# Editing a minibinder against an NmrA-like domain-containing protein

The target was a bacterial NmrA-like domain-containing protein.

Target sequence: MDFDCGRMGNLEGVFIADTEDVEYLVNNKISVYFGEVLGKHSEISGCVAESEIKQITTDENVIKIVEEYGLNSGYNPFEYTLCTSETEDVPDNGVDWDDCMVQDYIDFKRKGIIPGFYKEEYEVWLKNNNQK

Starting binder sequence: GPPSPSSAAARAAANGGKLLALFLSGFMSRRVLRRFLRRTRRVIRLAEERGESEEDIRALKAVYEATRRVQ

Predicted complex (target, then binder):
Amino acid sequence: MDFDCGRMGNLEGVFIADTEDVEYLVNNKISVYFGEVLGKHSEISGCVAESEIKQITTDENVIKIVEEYGLNSGYNPFEYTLCTSETEDVPDNGVDWDDCMVQDYIDFKRKGIIPGFYKEEYEVWLKNNNQK
Amino acid sequence: GPPSPSSAAARAAANGGKLLALFLSGFMSRRVLRRFLRRTRRVIRLAEERGESEEDIRALKAVYEATRRVQ
């Protein structure tokens, strides 16, 4: 494959996430739109490869302390928006997924949760499509 | 738009099934990792000076050591 997410190359972060959400992110070709985080002339988007996320620890007490002291920093891919044009099988269901965080999309795919901001649009879509 | 109940902050309160992760794309600059280590060491030092919970101090030191090993 010729494409790579290579120009994500100087992004770094230390963050907390659900272990299964990270597995989902890496395994399902979910493209993250970071925008112009590296400068005005370049928009950065791409998939996060398995080699680009490393586990520091899963110890619950350690994680709680990191949160209490606000030690996380840098870029957290889950808090950036979904790039639907580079992500496979994004549903056309009334939700504008390009306006949603990656975390919201993964919560939908893994748990069926619709982002609250789009709940009314989704319900209209359901009514218009319930006979198909 | 407004944050959802599943936002990172809300999920931190639940705590089960989580990991502390390092995201590094491309060349490894390590500036964020070094900042994390410095901030953690400073928090340890302040906690010891203030006589905070020994359990909390032990967890902070565990964070520091686990993070150093990722390098």

All structures and outcomes here were computed by a predictive model, and none was confirmed by experiment.

## The binder's strand and its surroundings

The first candidate carried p.Ser6Asn, in a loop near the binder's N terminus. The parent, meaning the best design so far, was the starting sequence. The model could not place it reliably on the target, so Ser6 had no assignable contacts. Predicted affinity was essentially unchanged, and the edit was not kept. Exchanging one small polar side chain for another left the placement uncertain.

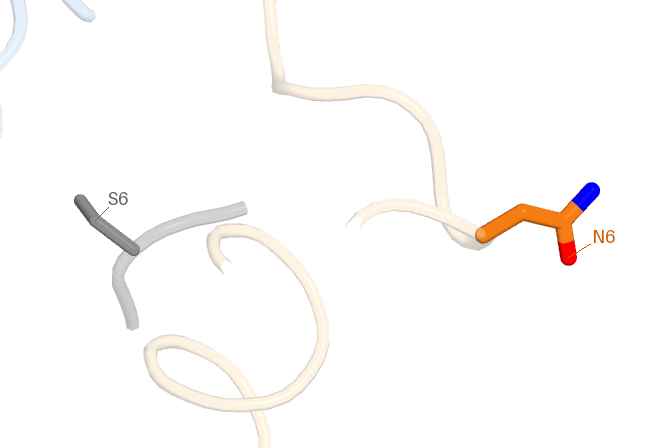
The p.Ser6Asn site, with the old binder laid onto the new pose, shows the old side chain in gray and the new in orange, with no target residue (blue in other close-ups) near enough to draw. Only one of the repeated predictions is pictured each time, with dashes for its possible hydrogen bonds; only those that persist from model to model count as bonds in the text.

The edit p.Ala21Phe put an aromatic ring on the binder's strand, replacing a methyl group with no known partner. This candidate was inferior by the score. It also lacked a dependable pose, so no contacts could explain the loss.

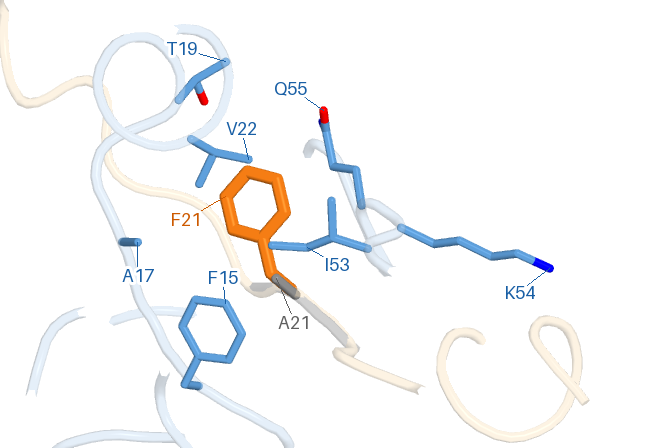
The p.Ala21Phe site is shown with target residues including Phe15, Ala17, Ile53 and Gln55.

In the binder's C-terminal loop, p.Val70Ile added one carbon to a branched side chain whose contacts were likewise unknown. The candidate scored about level with the parent and was set aside. The extra bulk alone did not settle the binder on the target.

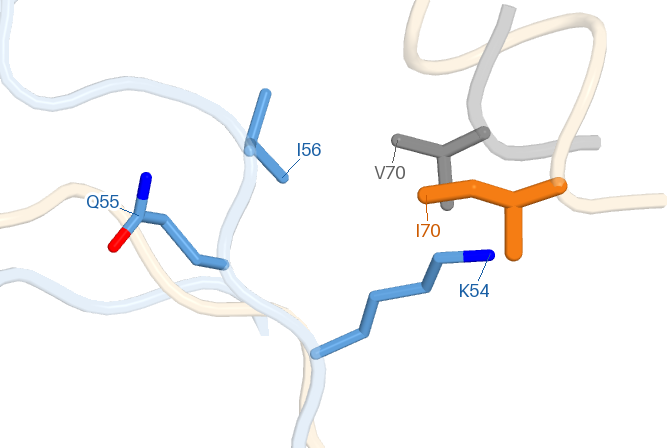
Target Lys54, Gln55 and Ile56 appear beside p.Val70Ile.

The combination p.Leu24Arg + p.Phe27Thr + p.Leu33Lys altered the binder's strand, the following loop and the second helix, none of which had defined contacts. Predicted affinity fell, and the pose remained unresolved. Each edit replaced a hydrophobic side chain with a polar or charged one, possibly removing surface needed for folding or binding, but their effects could not be separated.

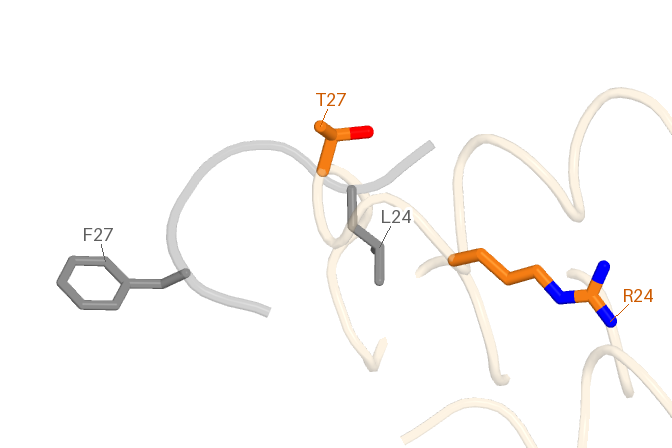
The edits p.Leu24Arg + p.Phe27Thr are shown with the old binder laid onto the new pose and no target residue within drawing range.

With p.Ala21Leu, the binder's strand alanine, still without an identified partner, became a larger aliphatic residue. The model rated binding about as likely as before, and the parent stayed. No reliable contacts emerged. Since leucine was tolerated where phenylalanine was not, added bulk did not appear harmful in every form.

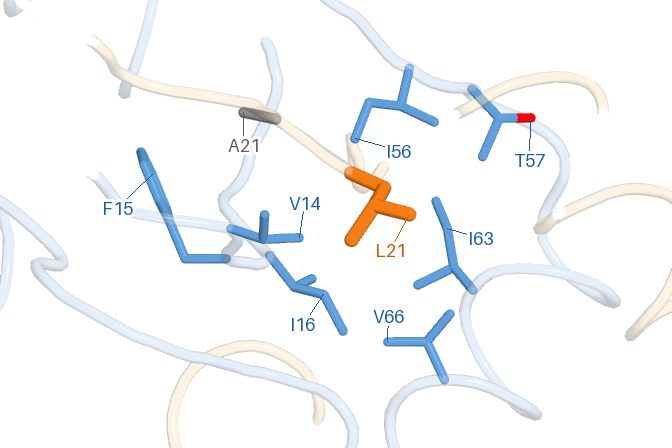
The view of p.Ala21Leu includes target Val14, Phe15, Ile16, Ile56 and Val66.

Next came p.Gly26Ile + p.Arg31Glu + p.Thr40Ile, in the loop after the strand and the second helix of the still unplaced parent. The set was expected to reduce affinity. It restricted a flexible backbone, reversed a charge and removed a hydroxyl group, and without a credible pose the cause could not be narrowed further.

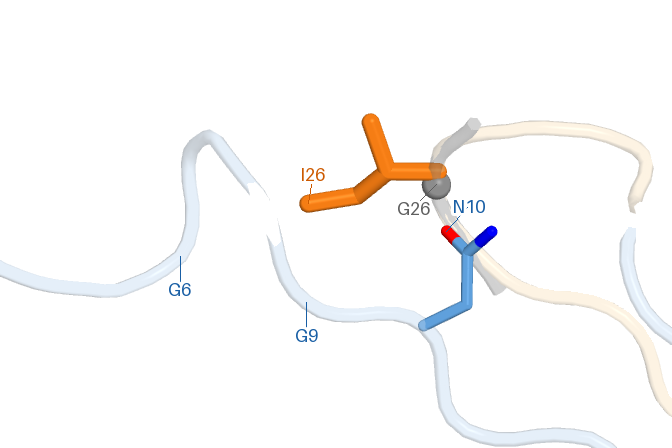
Target Gly6, Gly9 and Asn10 are drawn around p.Gly26Ile.

In the binder's first helix, p.Ala8Gly removed a methyl group with no established contacts. Predicted affinity held steady, and the edit was dropped. Glycine generally destabilizes helices, but any such cost went unseen in a complex that remained poorly defined.

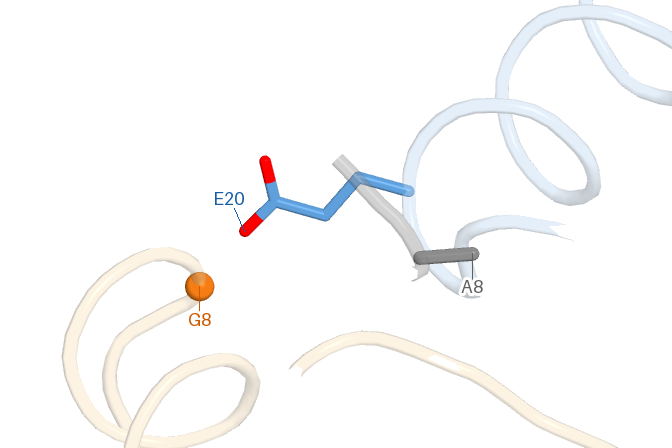
The p.Ala8Gly site appears with target Glu20, with the old binder laid onto the new pose.

The candidate p.Ser25Met + p.Ala59Leu + p.Val70Ile placed larger hydrophobic side chains in the binder's strand, third helix and C-terminal loop. None of the old residues had known partners. It was superior by the score and became the parent.

The model now placed the binder with confidence. Binder Met25 formed a backbone hydrogen bond with target Leu11 and packed against target Leu11, Phe34, Val48 and Glu52. Binder Leu59 rested on Asn61, Val62 and Ile65 of a target helix, while binder Ile70 met target Ile56. Burying more nonpolar surface probably helped fix the pose. Because p.Val70Ile had been neutral alone, the gain presumably required at least one of the other edits.

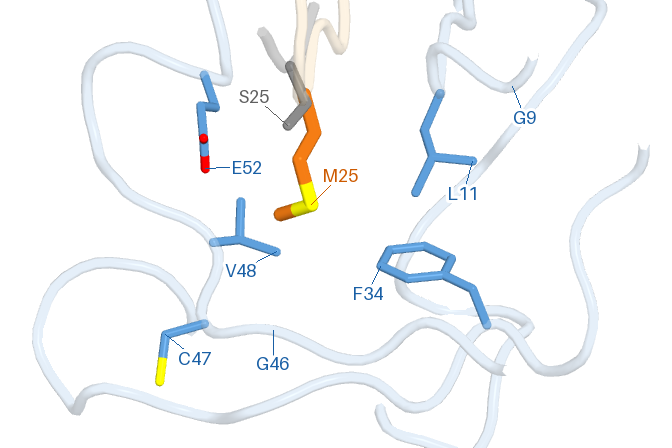
The p.Ser25Met site is shown among target residues including Leu11, Phe34, Val48 and Glu52.

## The binder's helices and the target strand at Glu12 to Phe15

The edit p.Phe36Gly removed a ring from the binder's second helix that lay against target Val14, Val66 and Leu71. By the model, this candidate was less likely to bind, and its placement became uncertain. Glycine probably left that hydrophobic patch uncovered and may also have loosened the helix.

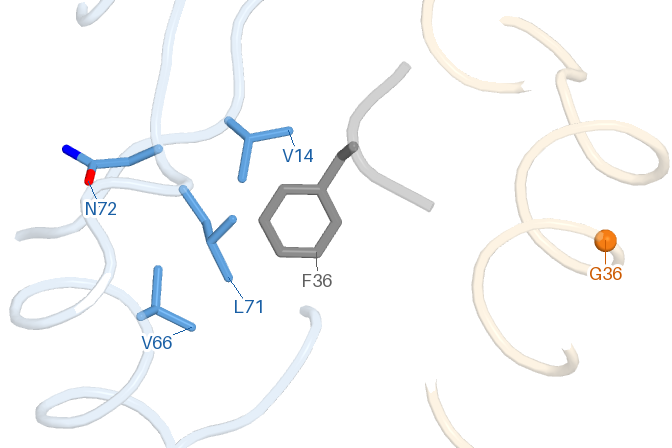
The p.Phe36Gly candidate, laid onto the earlier design's pose, is shown with target Val14, Val66, Leu71 and Asn72.

Binder Ser29, in the loop before that helix, made a hydrogen bond to target Glu12, and p.Ser29Lys replaced it with a long, positively charged residue. Predicted affinity fell, and no trustworthy pose remained. Although lysine complements glutamate in charge, it may have been too long to reproduce the close geometry of the serine bond.

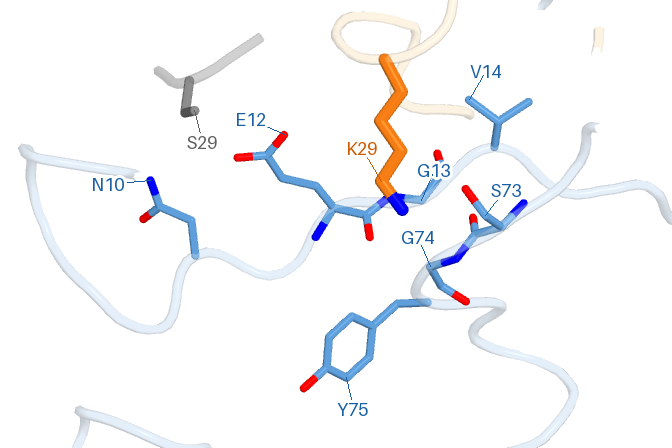
Target Asn10, Glu12, Gly13 and Tyr75 are among the residues around p.Ser29Lys, with the candidate laid onto the earlier design's pose.

The set p.Ala21Ile + p.Arg31Leu + p.Leu60Tyr touched separate parts of the interface. Binder Ala21 had lain against target Phe15 and paired with its backbone, binder Arg31 had a backbone-mediated hydrogen bond to target Glu12, and binder Leu60 had contacted target Ile65 and Tyr69. The candidate was far inferior by the score and could no longer be positioned reliably. Crowding at the strand or third helix was a plausible cause, as was losing a positive charge near target Glu12, but no edit was tested alone.

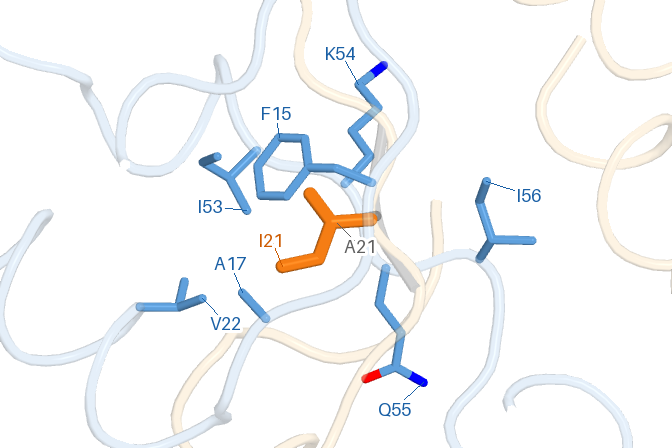
The close-up of p.Ala21Ile includes target Phe15, Ala17, Val22 and Gln55.

In the second helix, p.Val32His replaced a binder residue that sat against target Glu12 and Gly13 and shared a backbone-mediated hydrogen bond with that glutamate. The edit was expected to reduce affinity. The new contacts could not be determined, though a larger, more polar ring may have fitted poorly so close to the target's backbone.

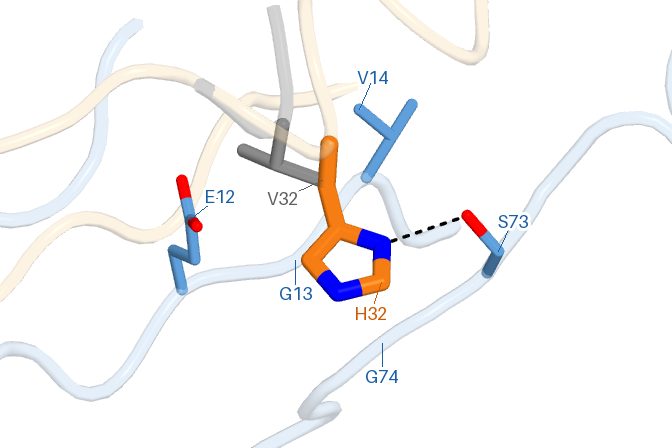
The p.Val32His site appears with target Glu12, Gly13, Val14, Ser73 and Gly74.

## The paired strands and adjoining loops

The edit p.Phe23Tyr added a hydroxyl group to a ring on the binder's strand. The phenylalanine had nestled among target Leu11, Phe15, Phe34, Val48, Tyr75 and Pro77, with its backbone bonded to that of target Gly13. Predicted affinity rose, and this candidate became the parent.

The pose shifted. Binder Tyr23 now paired with the backbone of target Phe15, packed against target Phe15, Ala17, Thr19, Val22, Ile53 and Gln55, and hydrogen-bonded to that glutamine. The bonds to target Thr19 passed from binder Gly17 to binder Leu19, and binder Lys18 moved from target Ile16 to Asp18. Together these changes suggested that the strand had slid by two residues, perhaps because the new site offered both packing for the ring and a polar partner for the hydroxyl.

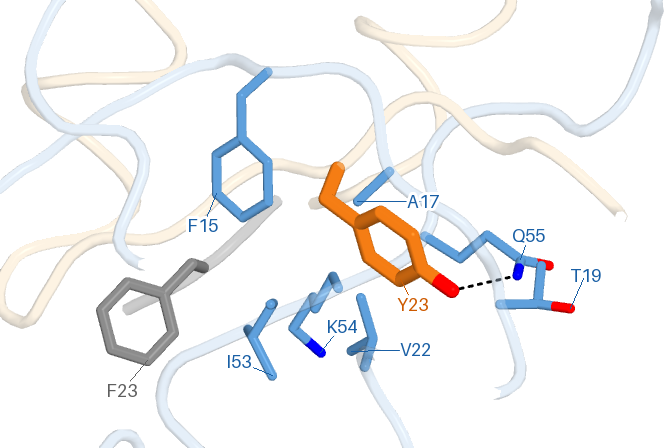
The p.Phe23Tyr site, with the old binder laid onto the new pose, is shown with target residues including Phe15, Val22, Ile53 and Gln55.

The combination p.Leu19Tyr + p.Tyr23Val + p.Gly26Thr changed that tyrosine and a loop residue at each end of the strand. Binder Leu19 and Gly26 had made backbone hydrogen bonds with target Thr19 and Glu52, respectively. By the model, the candidate was far less likely to bind, and it had no dependable pose. Valine could supply neither the reach nor the hydroxyl of tyrosine, a likely cost, although either loop edit could also have contributed.

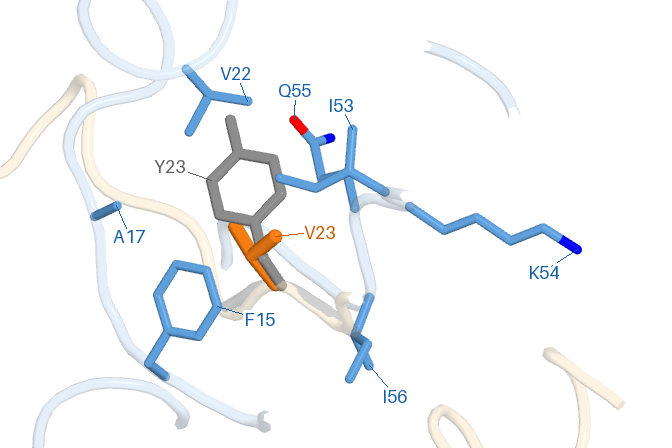
Target Phe15, Ala17, Ile53 and Gln55 are among the residues drawn around p.Tyr23Val.

The single edit p.Leu19Pro replaced the binder leucine just before the strand, whose only contacts were backbone-mediated hydrogen bonds with target Thr19. Predicted affinity rose sharply, and the edit was carried forward.

Binder Pro19 kept the backbone-to-backbone bond with target Thr19, although the other bond there disappeared and binder Lys18 left target Asp18. Farther along, binder Leu24 gained packing against target Val14, and binder Phe27 gained backbone hydrogen bonding with target Glu52. Proline has no amide hydrogen to donate, but its carbonyl can still accept a bond. Its ring also restricts the backbone, which may have held the entry to the strand in a shape suited to pairing.

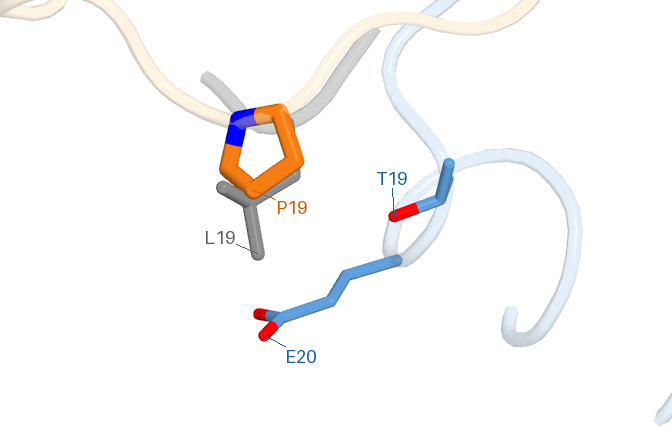
The p.Leu19Pro site is shown beside target Thr19 and Glu20.

At the next binder position, p.Leu20Gly removed a side chain that lay across target Ile16, Ala17 and Asp18. The candidate was inferior to its new parent by the score. Glycine only grazed target Ala17, Asp18, Thr58 and Ile63. Binder Pro19 and Tyr23 lost their contacts with target Thr19, and binder Phe27 lost some hydrogen bonding to target Glu52. Reduced packing and greater flexibility probably loosened the strand well beyond the edited site.

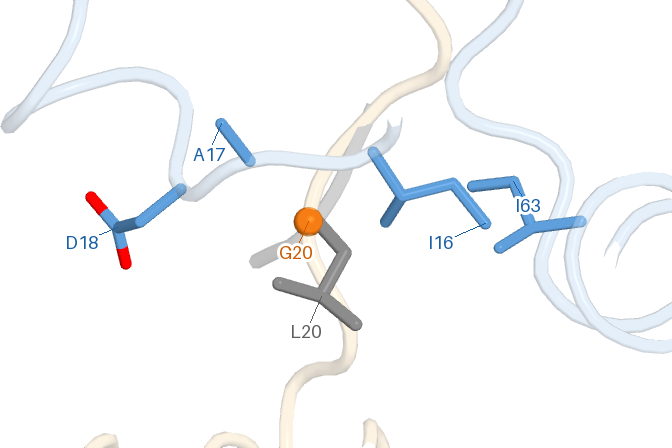
Target Ile16, Ala17, Asp18 and Ile63 surround p.Leu20Gly.

The edit p.Leu22Tyr enlarged a binder strand residue that packed among target Val14, Ile56, Thr57 and Val66 and paired with the backbone of target Ile56 and Thr57. Predicted affinity fell.

The tyrosine kept that pairing and most of the packing, and added contact with target Phe15 and a hydrogen bond to the backbone of target Leu71. Binder Met28, Glu52 and Val63 also gained contacts, with target Lys54, Tyr69 and Leu71 respectively. However, binder Phe27 lost both its bonding and its packing with target Glu52. Accommodating the larger ring may have displaced the loop, at a cost that the new contacts did not repay.

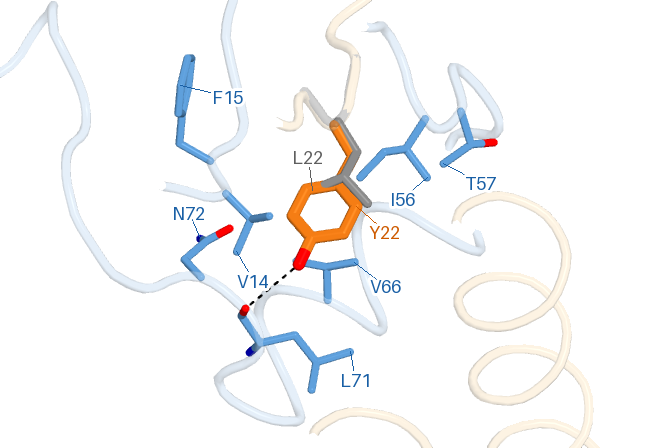
The view of p.Leu22Tyr includes target Val14, Phe15, Ile56, Val66 and Leu71.

In that loop, p.Phe27Gly replaced a binder residue that leaned on target Glu52 and Lys54 and made backbone hydrogen bonds with the glutamate. The edit was expected to reduce affinity and was not kept. Glycine retained only the backbone-to-backbone bond. Binder Met28 lost its hold on target Glu52, and binder Ala66 parted from target Ile56. New packing of binder Glu52 and Val63 against target Tyr69 and Leu71 did not compensate, suggesting that the phenylalanine had both covered target surface and steadied the loop.

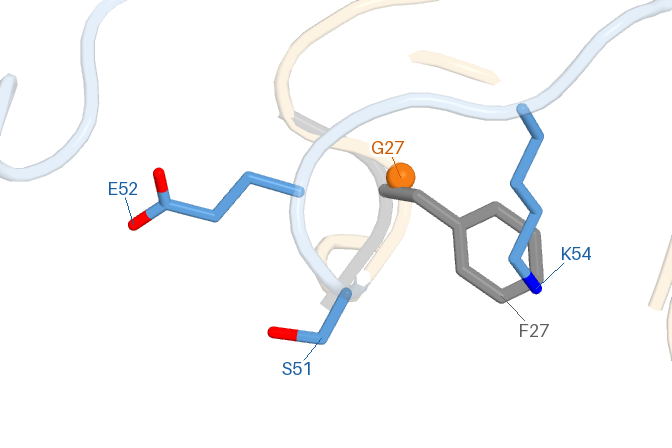
The p.Phe27Gly site appears with target Ser51, Glu52 and Lys54.

## The whole interface

The best design was the p.Leu19Pro candidate, which differed from the start by p.Leu19Pro + p.Phe23Tyr + p.Ser25Met + p.Ala59Leu + p.Val70Ile. It was far superior to the start by the score, and its interface was predicted with confidence.

Final binder sequence: GPPSPSSAAARAAANGGKPLALYLMGFMSRRVLRRFLRRTRRVIRLAEERGESEEDIRLLKAVYEATRRIQ

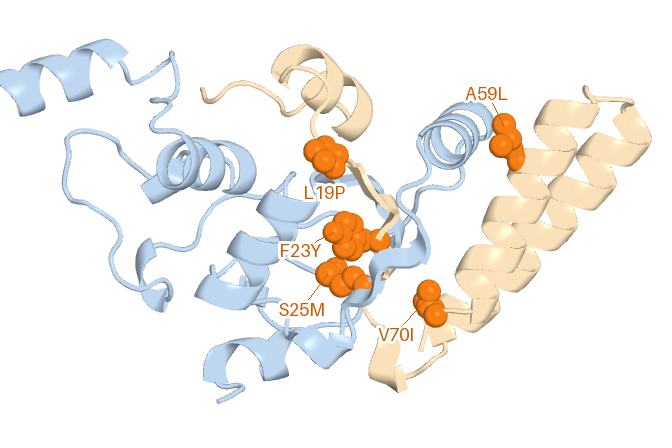
The whole final complex is shown with the target in pale blue, the binder in pale orange and the side chains that differ from the start as orange spheres.

The predictions favored a binder strand that paired its backbone with target Gly13, Phe15 and Ala17 on one side and target Lys54, Ile56 and Thr57 on the other. Along the binder, they preferred a rigid proline at position 19, leucines at 20 and 22, and a tyrosine at 23 able to both pack and bond with target Gln55. Binder Leu24 covered target Val14 and Ile56, and the flexible, nonpolar Met25 took over much of the site that Phe23 had left, against target Leu11, Val48, Tyr75 and Pro77. Binder Phe27 held the following loop against target Glu52 and Lys54.

Around the strand, the favored design covered the target's hydrophobic surface, with binder Phe36 on target Val14, Ile56 and Leu71, binder Leu59 and Leu60 on the target helix around Ile65, and binder Ile70 on target Lys54 and Ile56. Binder Arg31 and Arg35 formed salt bridges with target Glu12, although their individual value was not tested.

The predictions disfavored glycine at binder positions 20, 27 and 36 and tyrosine at 22, as well as lysine at 29 and histidine at 32 in the earlier pose. Overall, they favored well-fitting hydrophobic side chains on a firmly paired strand, and disfavored extra contacts gained at the expense of backbone hydrogen bonds.